# Side-chain swaps in a nanobody against a HEPN domain-containing protein

The target was a bacterial HEPN domain-containing protein.

Target sequence: MAGRMNTYAEFAENDYKFFRQSYDSGNKGSALAALGQSICERYLKHIISECAHPENESEAVSKESVLRTHSLRRLMRYISGDMGIDIPDETESALDRIDGFYFTTRYPGDDSFIPTERDIDRADKAVHLCRDFVFQTMSEIEQK

Starting nanobody, numbered sequentially like the target: EVQLVESGGGLVQAGGSLRLSCVASGIKLEDLILAWYRQPPGNERDWVATILGDDVGAADSVKGRFTVSRDNAKNTLYLQMNSLEPEDTATYYCWDLGREIWGQGTLVTVSS

Here is the predicted structure of the unmutated complex.
Amino acid sequence: MAGRMNTYAEFAENDYKFFRQSYDSGNKGSALAALGQSICERYLKHIISECAHPENESEAVSKESVLRTHSLRRLMRYISGDMGIDIPDETESALDRIDGFYFTTRYPGDDSFIPTERDIDRADKAVHLCRDFVFQTMSEIEQK
Amino acid sequence: EVQLVESGGGLVQAGGSLRLSCVASGIKLEDLILAWYRQPPGNERDWVATILGDDVGAADSVKGRFTVSRDNAKNTLYLQMNSLEPEDTATYYCWDLGREIWGQGTLVTVSS
Repeated sequence: MAGRMNTYAEFAENDYKFFRQSYDSGNKGSALAALGQSICERYLKHIISECAHPENESEAVSKESVLRTHSLRRLMRYISGDMGIDIPDETESALDRIDGFYFTTRYPGDDSFIPTERDIDRADKAVHLCRDFVFQTMSEIEQK
Repeated sequence: EVQLVESGGGLVQAGGSLRLSCVASGIKLEDLILAWYRQPPGNERDWVATILGDDVGAADSVKGRFTVSRDNAKNTLYLQMNSLEPEDTATYYCWDLGREIWGQGTLVTVSS
């Protein structure tokens, strides 16, 4: 008997709980940057997964492709462009600032970007704004 | 290239203990953000615990009973499960958050 597949928001919420515990305890270790971006990525993918309804094969391929990305900018473009859902300027700006943090912890110790404590604070802000945006968006869609 | 392999599952009586292992290959475990999840039969996967550096976060249902540790020399993450209850019956998975990679899972059955 197969269990049901977790939604993107369920994964994001679980990682959010850990993020809150770690960040609120004063941890600003660089791995929180990758976690913060991953949380935002999954929240954005939740909107796409639940609310994008392809009408042909080309649109279905496009949806599947964007769900495989780690680019917050690409996810935001799909949501605002293909889905016509407005993203508040502050949220978009916060997500833009952390786009790419996914790759910062893949190869620690090489020439890749190493997040500063300020970058971790940016991740915290983006996580809050992204989560609020997605819950608000899902609530508005459900009221239609 | 990166693989996670769980082991240590089995049948255990309520009140018993098990230690699960998750061996990482293709990358150093210390470079990973790792979590334990479990999937009870017929249900979705539930979060158990996450480790990041020295920080461990755990679900309320397992706090005080389950302990997460790692051995970097063996590239292995451990889940020590004590005071097991029938509700702990599930397939246990380790998960690399950064690469979104699951292991194959290891089944734990807790009999009353």

Every structure and outcome here reflects a computational prediction rather than a laboratory measurement.

## Round 1: W95Q

W95Q replaced a CDR3 tryptophan that grazed target F11 and R42. Of the two, the starting design and the variant, the better predicted binder was the starting design, which remained the working design. The variant could not be placed reliably on the target. The tryptophan may have mattered mainly as a support for neighbouring binder residues.

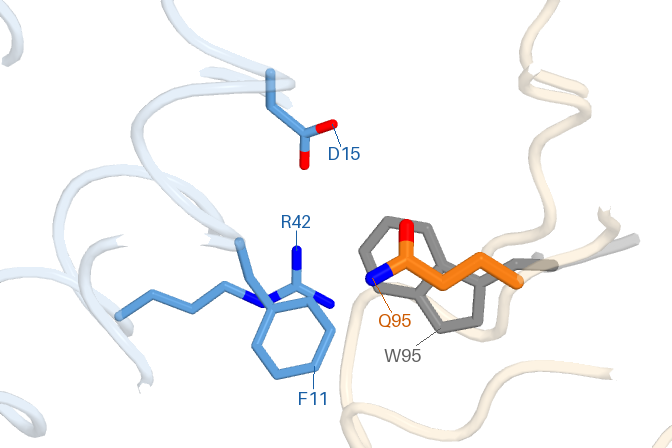
W95Q beside target F11, D15 and R42, with the old side chain gray, the new one orange and target residues blue. These views use one predicted model apiece and draw its polar contacts as dashes; the text goes by what most predictions agree on, which may be fewer bonds.

## Round 2: D55E

D55E lengthened a CDR2 aspartate that hydrogen-bonded to target S22 and N27. The swap was predicted to be affinity-lowering and was dropped. No dependable pose emerged, but since the charge was unchanged, the extra length may have been at fault.

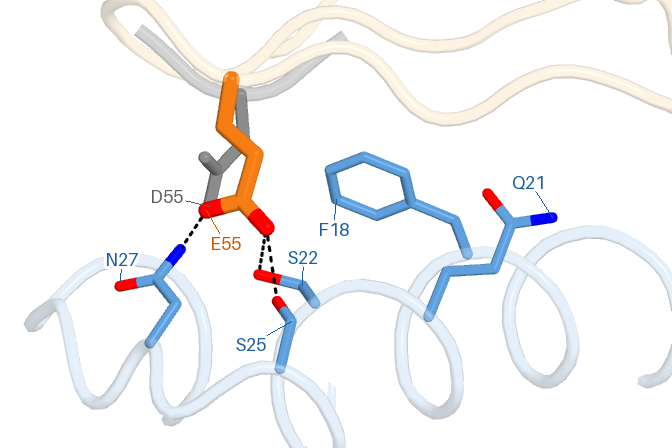
D55E near target F18, S22 and N27.

## Round 3: L52F+D55N+R99Y

Binder L52 packed against target F18 and A31, binder D55 bonded to target S22 and N27, and R99 in CDR3 lay near the like-charged target R106. Following L52F+D55N+R99Y, predicted binding was reduced, and the working design stood. The variant's placement was uncertain, and no single swap could be blamed.

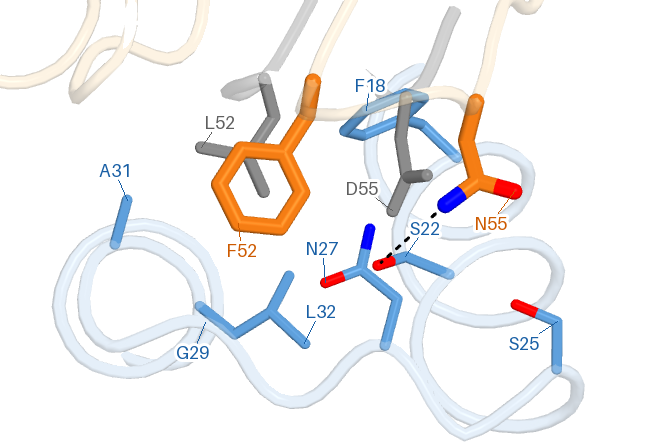
L52F and D55N among target F18, S22, N27 and A31.

## Round 4: A58L+G98S+E100D

A58 in CDR2 brushed target Q21. In CDR3, the G98 backbone hydrogen-bonded to target Y102, and E100 formed a salt bridge with target R42 near target E41. Between the working design and A58L+G98S+E100D, the prediction favored the working design. The shorter acid may have reached target R42 less easily, though no credible pose was available to show this.

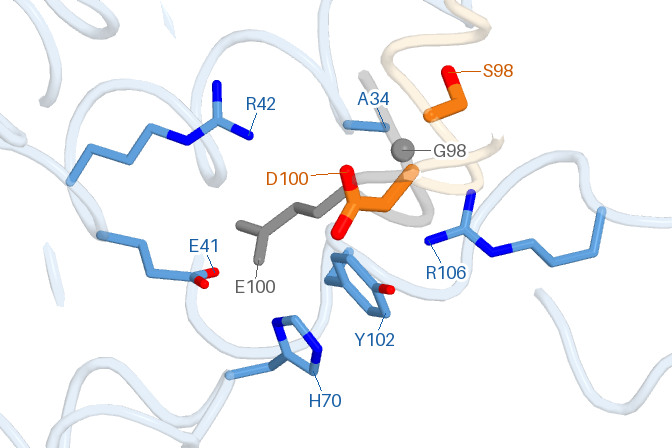
G98S and E100D with target E41, R42 and Y102.

## Round 5: I27Y+G98N+E100Q

These swaps altered I27 in CDR1, which had no consistent target contact, along with binder G98 and E100, the partners of target Y102 and R42. The variant was classed as lowering predicted affinity and was discarded. Its binding mode was unresolved. Removing the charge opposite target R42 was one plausible cost.

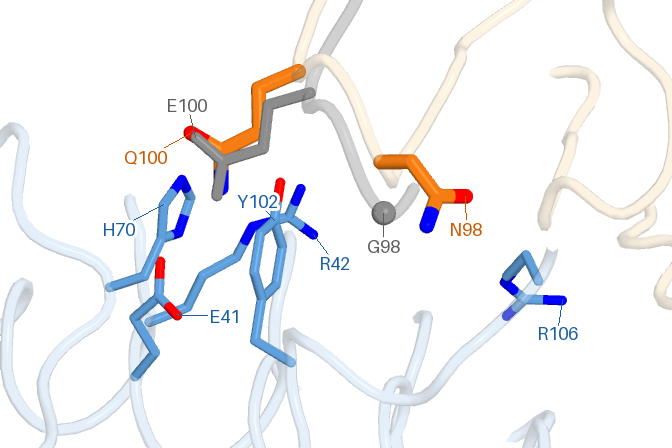
G98N and E100Q with target R42, Y102 and R106.

## Round 6: G98W

G98W put a large aromatic side chain where CDR3 had offered only a backbone hydrogen bond to target Y102. Following the swap, modelled binding was enhanced, and the variant became the working design.

The tryptophan lay against target A34 and R106, and its backbone bonded to the latter. Binder R99 no longer sat close to that arginine's charge, while binder E100 stopped packing against target R42. The gain probably came from covering surface that glycine could not reach.

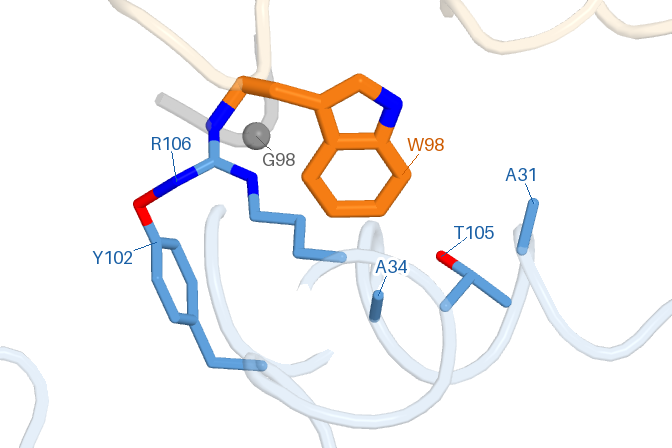
G98W beside target A34, Y102 and R106.

## Round 7: G57L

G57L enlarged a CDR2 glycine that only skimmed target F18 and Q21. Of the two designs, the working design was by far the better predicted binder. The variant had no trustworthy pose. In this sequence context, the loop may have needed glycine's flexibility or small size.

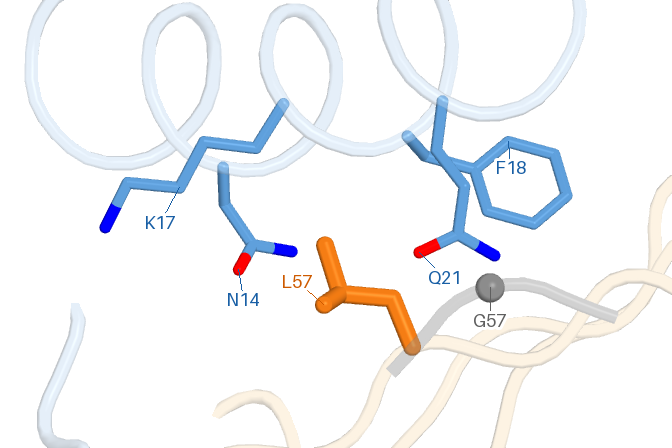
G57L near target K17, F18 and Q21.

## Round 8: T50Y+D55Q+G57L

All three swaps fell in CDR2, where T50 rested on target F18, D55 bonded to target S22 and N27, and G57 skimmed target F18 and Q21. The variant was predicted to be strongly affinity-lowering and was set aside. Its contacts could not be established, but G57L alone had already produced a large loss.

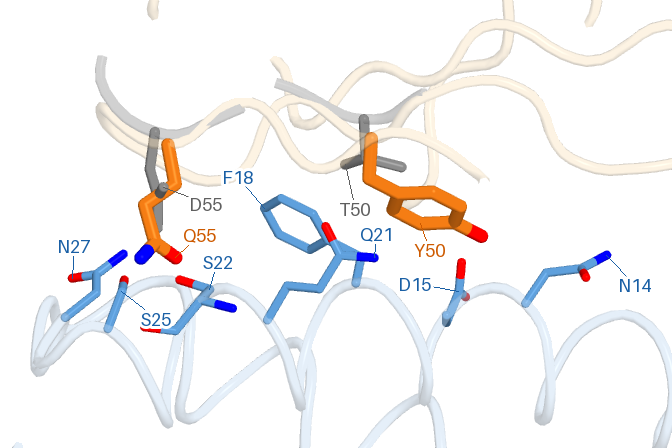
T50Y and D55Q, laid onto the earlier design's pose, with target F18, S22 and N27.

## Round 9: I33V+L52R+G57E

I33 in CDR1 packed against target L35. In CDR2, L52 met target F18 and A31, and G57 lightly touched target F18 and Q21. Following I33V+L52R+G57E, computed binding was greatly reduced, leaving the working design unchanged. No convincing complex was obtained. Two new charges around the nonpolar target F18 may have been poorly tolerated.

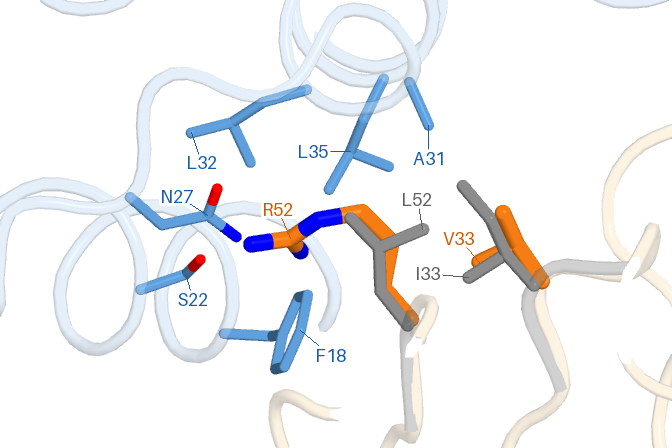
I33V and L52R, overlaid on the earlier design's pose, with target F18, A31 and L35.

## Round 10: R99K

R99K exchanged one basic residue for another at a CDR3 position that now made only glancing contact with target R106. Of the pair, the working design was expected to bind better and was kept. The lysine made no persistent target contact, and so small a change in contacts did not clearly explain the loss.

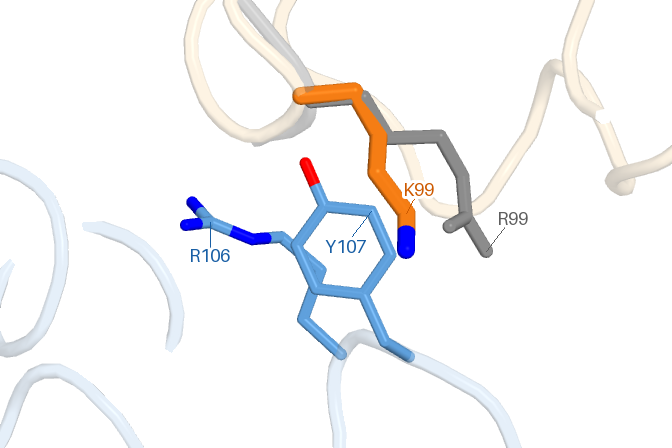
R99K near target R106 and Y107.

## Round 11: T50V+G57E+R99Q

Binder T50 rested on target F18, binder G57 grazed target F18 and Q21, and binder R99 grazed target R106. T50V+G57E+R99Q was classed as sharply lowering predicted affinity and was dropped. Its position on the target was uncertain. Like every replacement of binder G57 so far, it fared badly, although the other swaps could also have contributed.

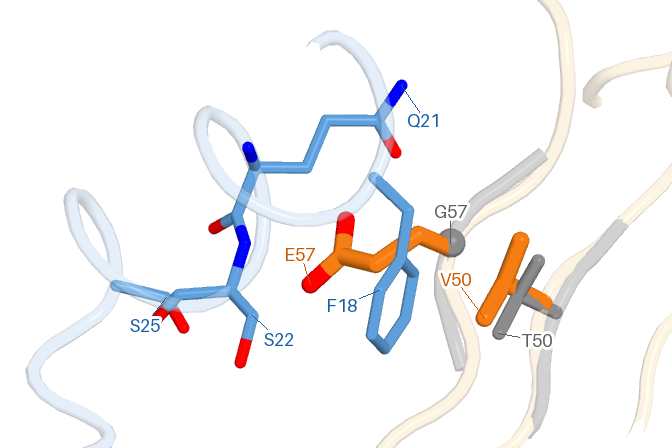
T50V and G57E, superposed on the earlier design's pose, with target F18 and Q21.

## Round 12: D55N+V56I+L97T

In CDR2, D55 bonded to target S22 and N27, and V56 brushed target F18. L97 in CDR3 packed against target D15 and L35. Following D55N+V56I+L97T, predicted binding was enhanced, and all three swaps joined G98W in the working design.

Binder N55 packed against target F18, S22 and N27, while binder I56 only grazed target F18 and Q21. The binder T97 backbone hydrogen-bonded to target R42, although binder R99 again approached the charge of target R106. A small polar residue may have suited the charged surroundings of position 97, but no variant isolated that effect.

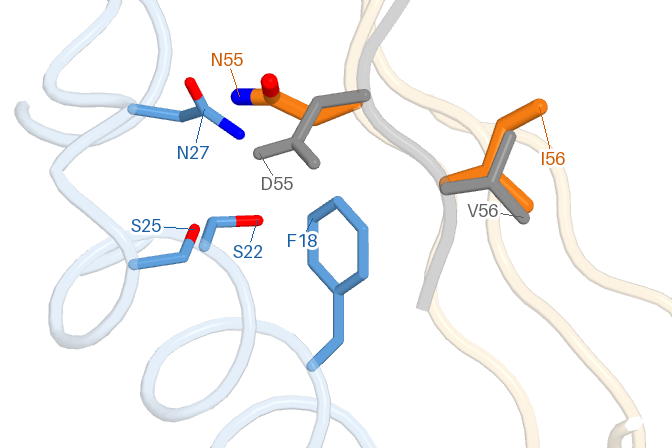
D55N and V56I beside target F18, S22 and N27.

## Round 13: I33V+G57L+W98L

Binder I33 contacted target L35, binder G57 still skimmed target F18 and Q21, and binder W98 now lay against target A34, Y102 and R106. Of the two, the working design and I33V+G57L+W98L, the far better predicted binder was the variant, which was carried forward.

Binder V33 kept the contact with target L35, and binder L57 spread across target K17, F18 and Q21. Binder L98 packed against target A34, L35 and R106, with backbone bonds to target Y102 and R106. Binder T97 gained packing against target D15, and binder R99 packed against target R106 and bonded to its backbone. Binder W47 lost its packing against target K17 and F18, as did binder N55 against target S22.

The leucines plausibly improved the fit along the target's helices. Yet G57L had been very costly in round 7, so its effect apparently depended on the accompanying swaps or those of round 12.

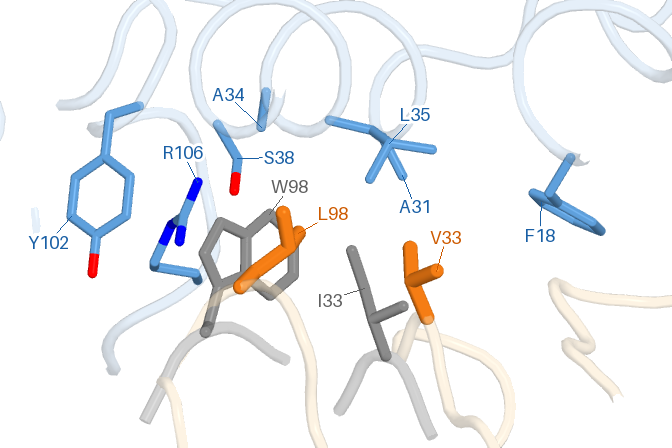
I33V and W98L with target A34, L35, Y102 and R106.

## Round 14: T50V

T50V replaced a hydroxyl with a methyl group on the CDR2 threonine resting against target F18. The swap was predicted to be strongly affinity-lowering and was not kept.

The valine still met target F18, but binder V33 shifted from target L35 to F18. Binder T97 lost its hydrogen bond and packing with target D15, while binder E100 gained packing against target R42. The hydroxyl may therefore have helped hold the surrounding loops in place.

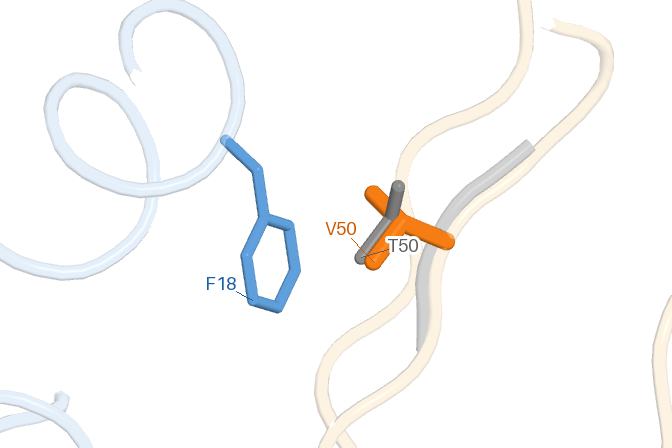
T50V beside target F18.

## Round 15: L57D+L98N+R99Q

Binder L57 covered target K17, F18 and Q21, binder L98 engaged target A34, L35, Y102 and R106, and binder R99 held target R106. Following L57D+L98N+R99Q, modelled binding was greatly reduced, and the working design was retained.

Binder D57 packed only against target F18. Binder N98 lost target L35 and both backbone bonds but bonded to target S38, and binder Q99 bonded to target Y102. Binder D96 and E100 gained salt bridges to target R106 and K45, whereas binder Y37, E44 and T97 lost polar links to target N14, R4 and D15. The new polar contacts apparently could not repay these losses and the reduced packing.

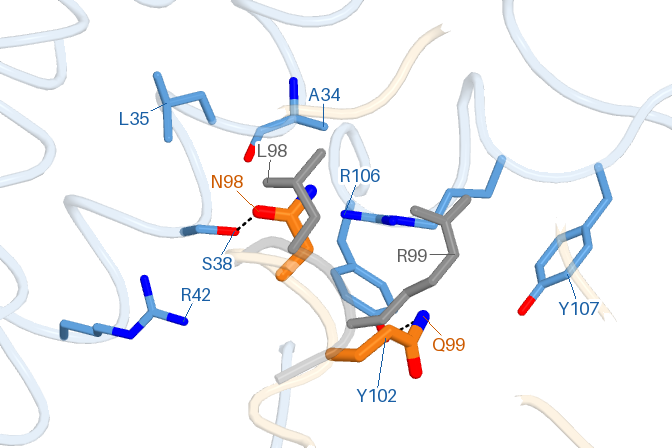
L98N and R99Q among target L35, S38, Y102 and R106.

## The resulting design and the target's preferences

The best design came from round 13. It carried I33V+D55N+V56I+G57L+L97T+G98L and was predicted to bind far better than the starting nanobody, with a confidently modelled interface.

Final sequence: EVQLVESGGGLVQAGGSLRLSCVASGIKLEDLVLAWYRQPPGNERDWVATILGDNILAADSVKGRFTVSRDNAKNTLYLQMNSLEPEDTATYYCWDTLREIWGQGTLVTVSS

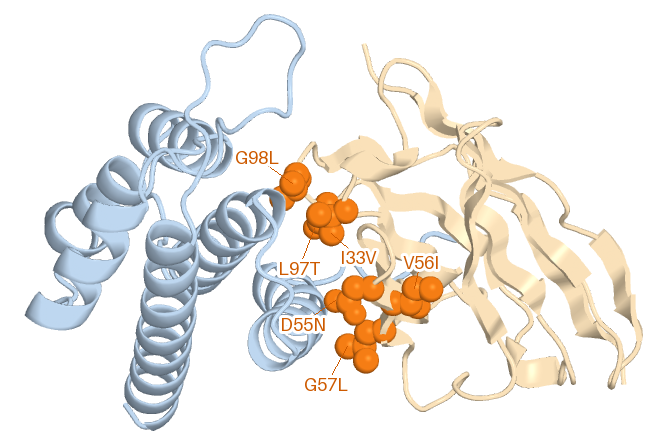
The whole final complex, with the target pale blue, the binder pale orange and side chains differing from the start as orange spheres.

The predictions favored largely nonpolar cover for target F18, A31, A34 and L35, supplied by binder V33, L52, L57 and L98. They favored small, neutral polar residues alongside: binder T50 at target F18, binder N55 bonding to target S22, and binder T97 bonding to target D15 and R42. Arginine at binder position 99 suited target R106, and glutamate at position 100 paired with target R42. The framework, never varied, contributed aromatic Y37, W47 and W102 around target F11 and N14, and a salt bridge from E44 to target R4.

The predictions disfavored W95Q and even the conservative T50V, D55E and R99K. They also disfavored combinations that put a charge at binder position 52 or 57, put a small polar residue at 98, or replaced E100. Leucine at 57 was favored only alongside other changes, so a swap rejected in one background could still merit testing in another.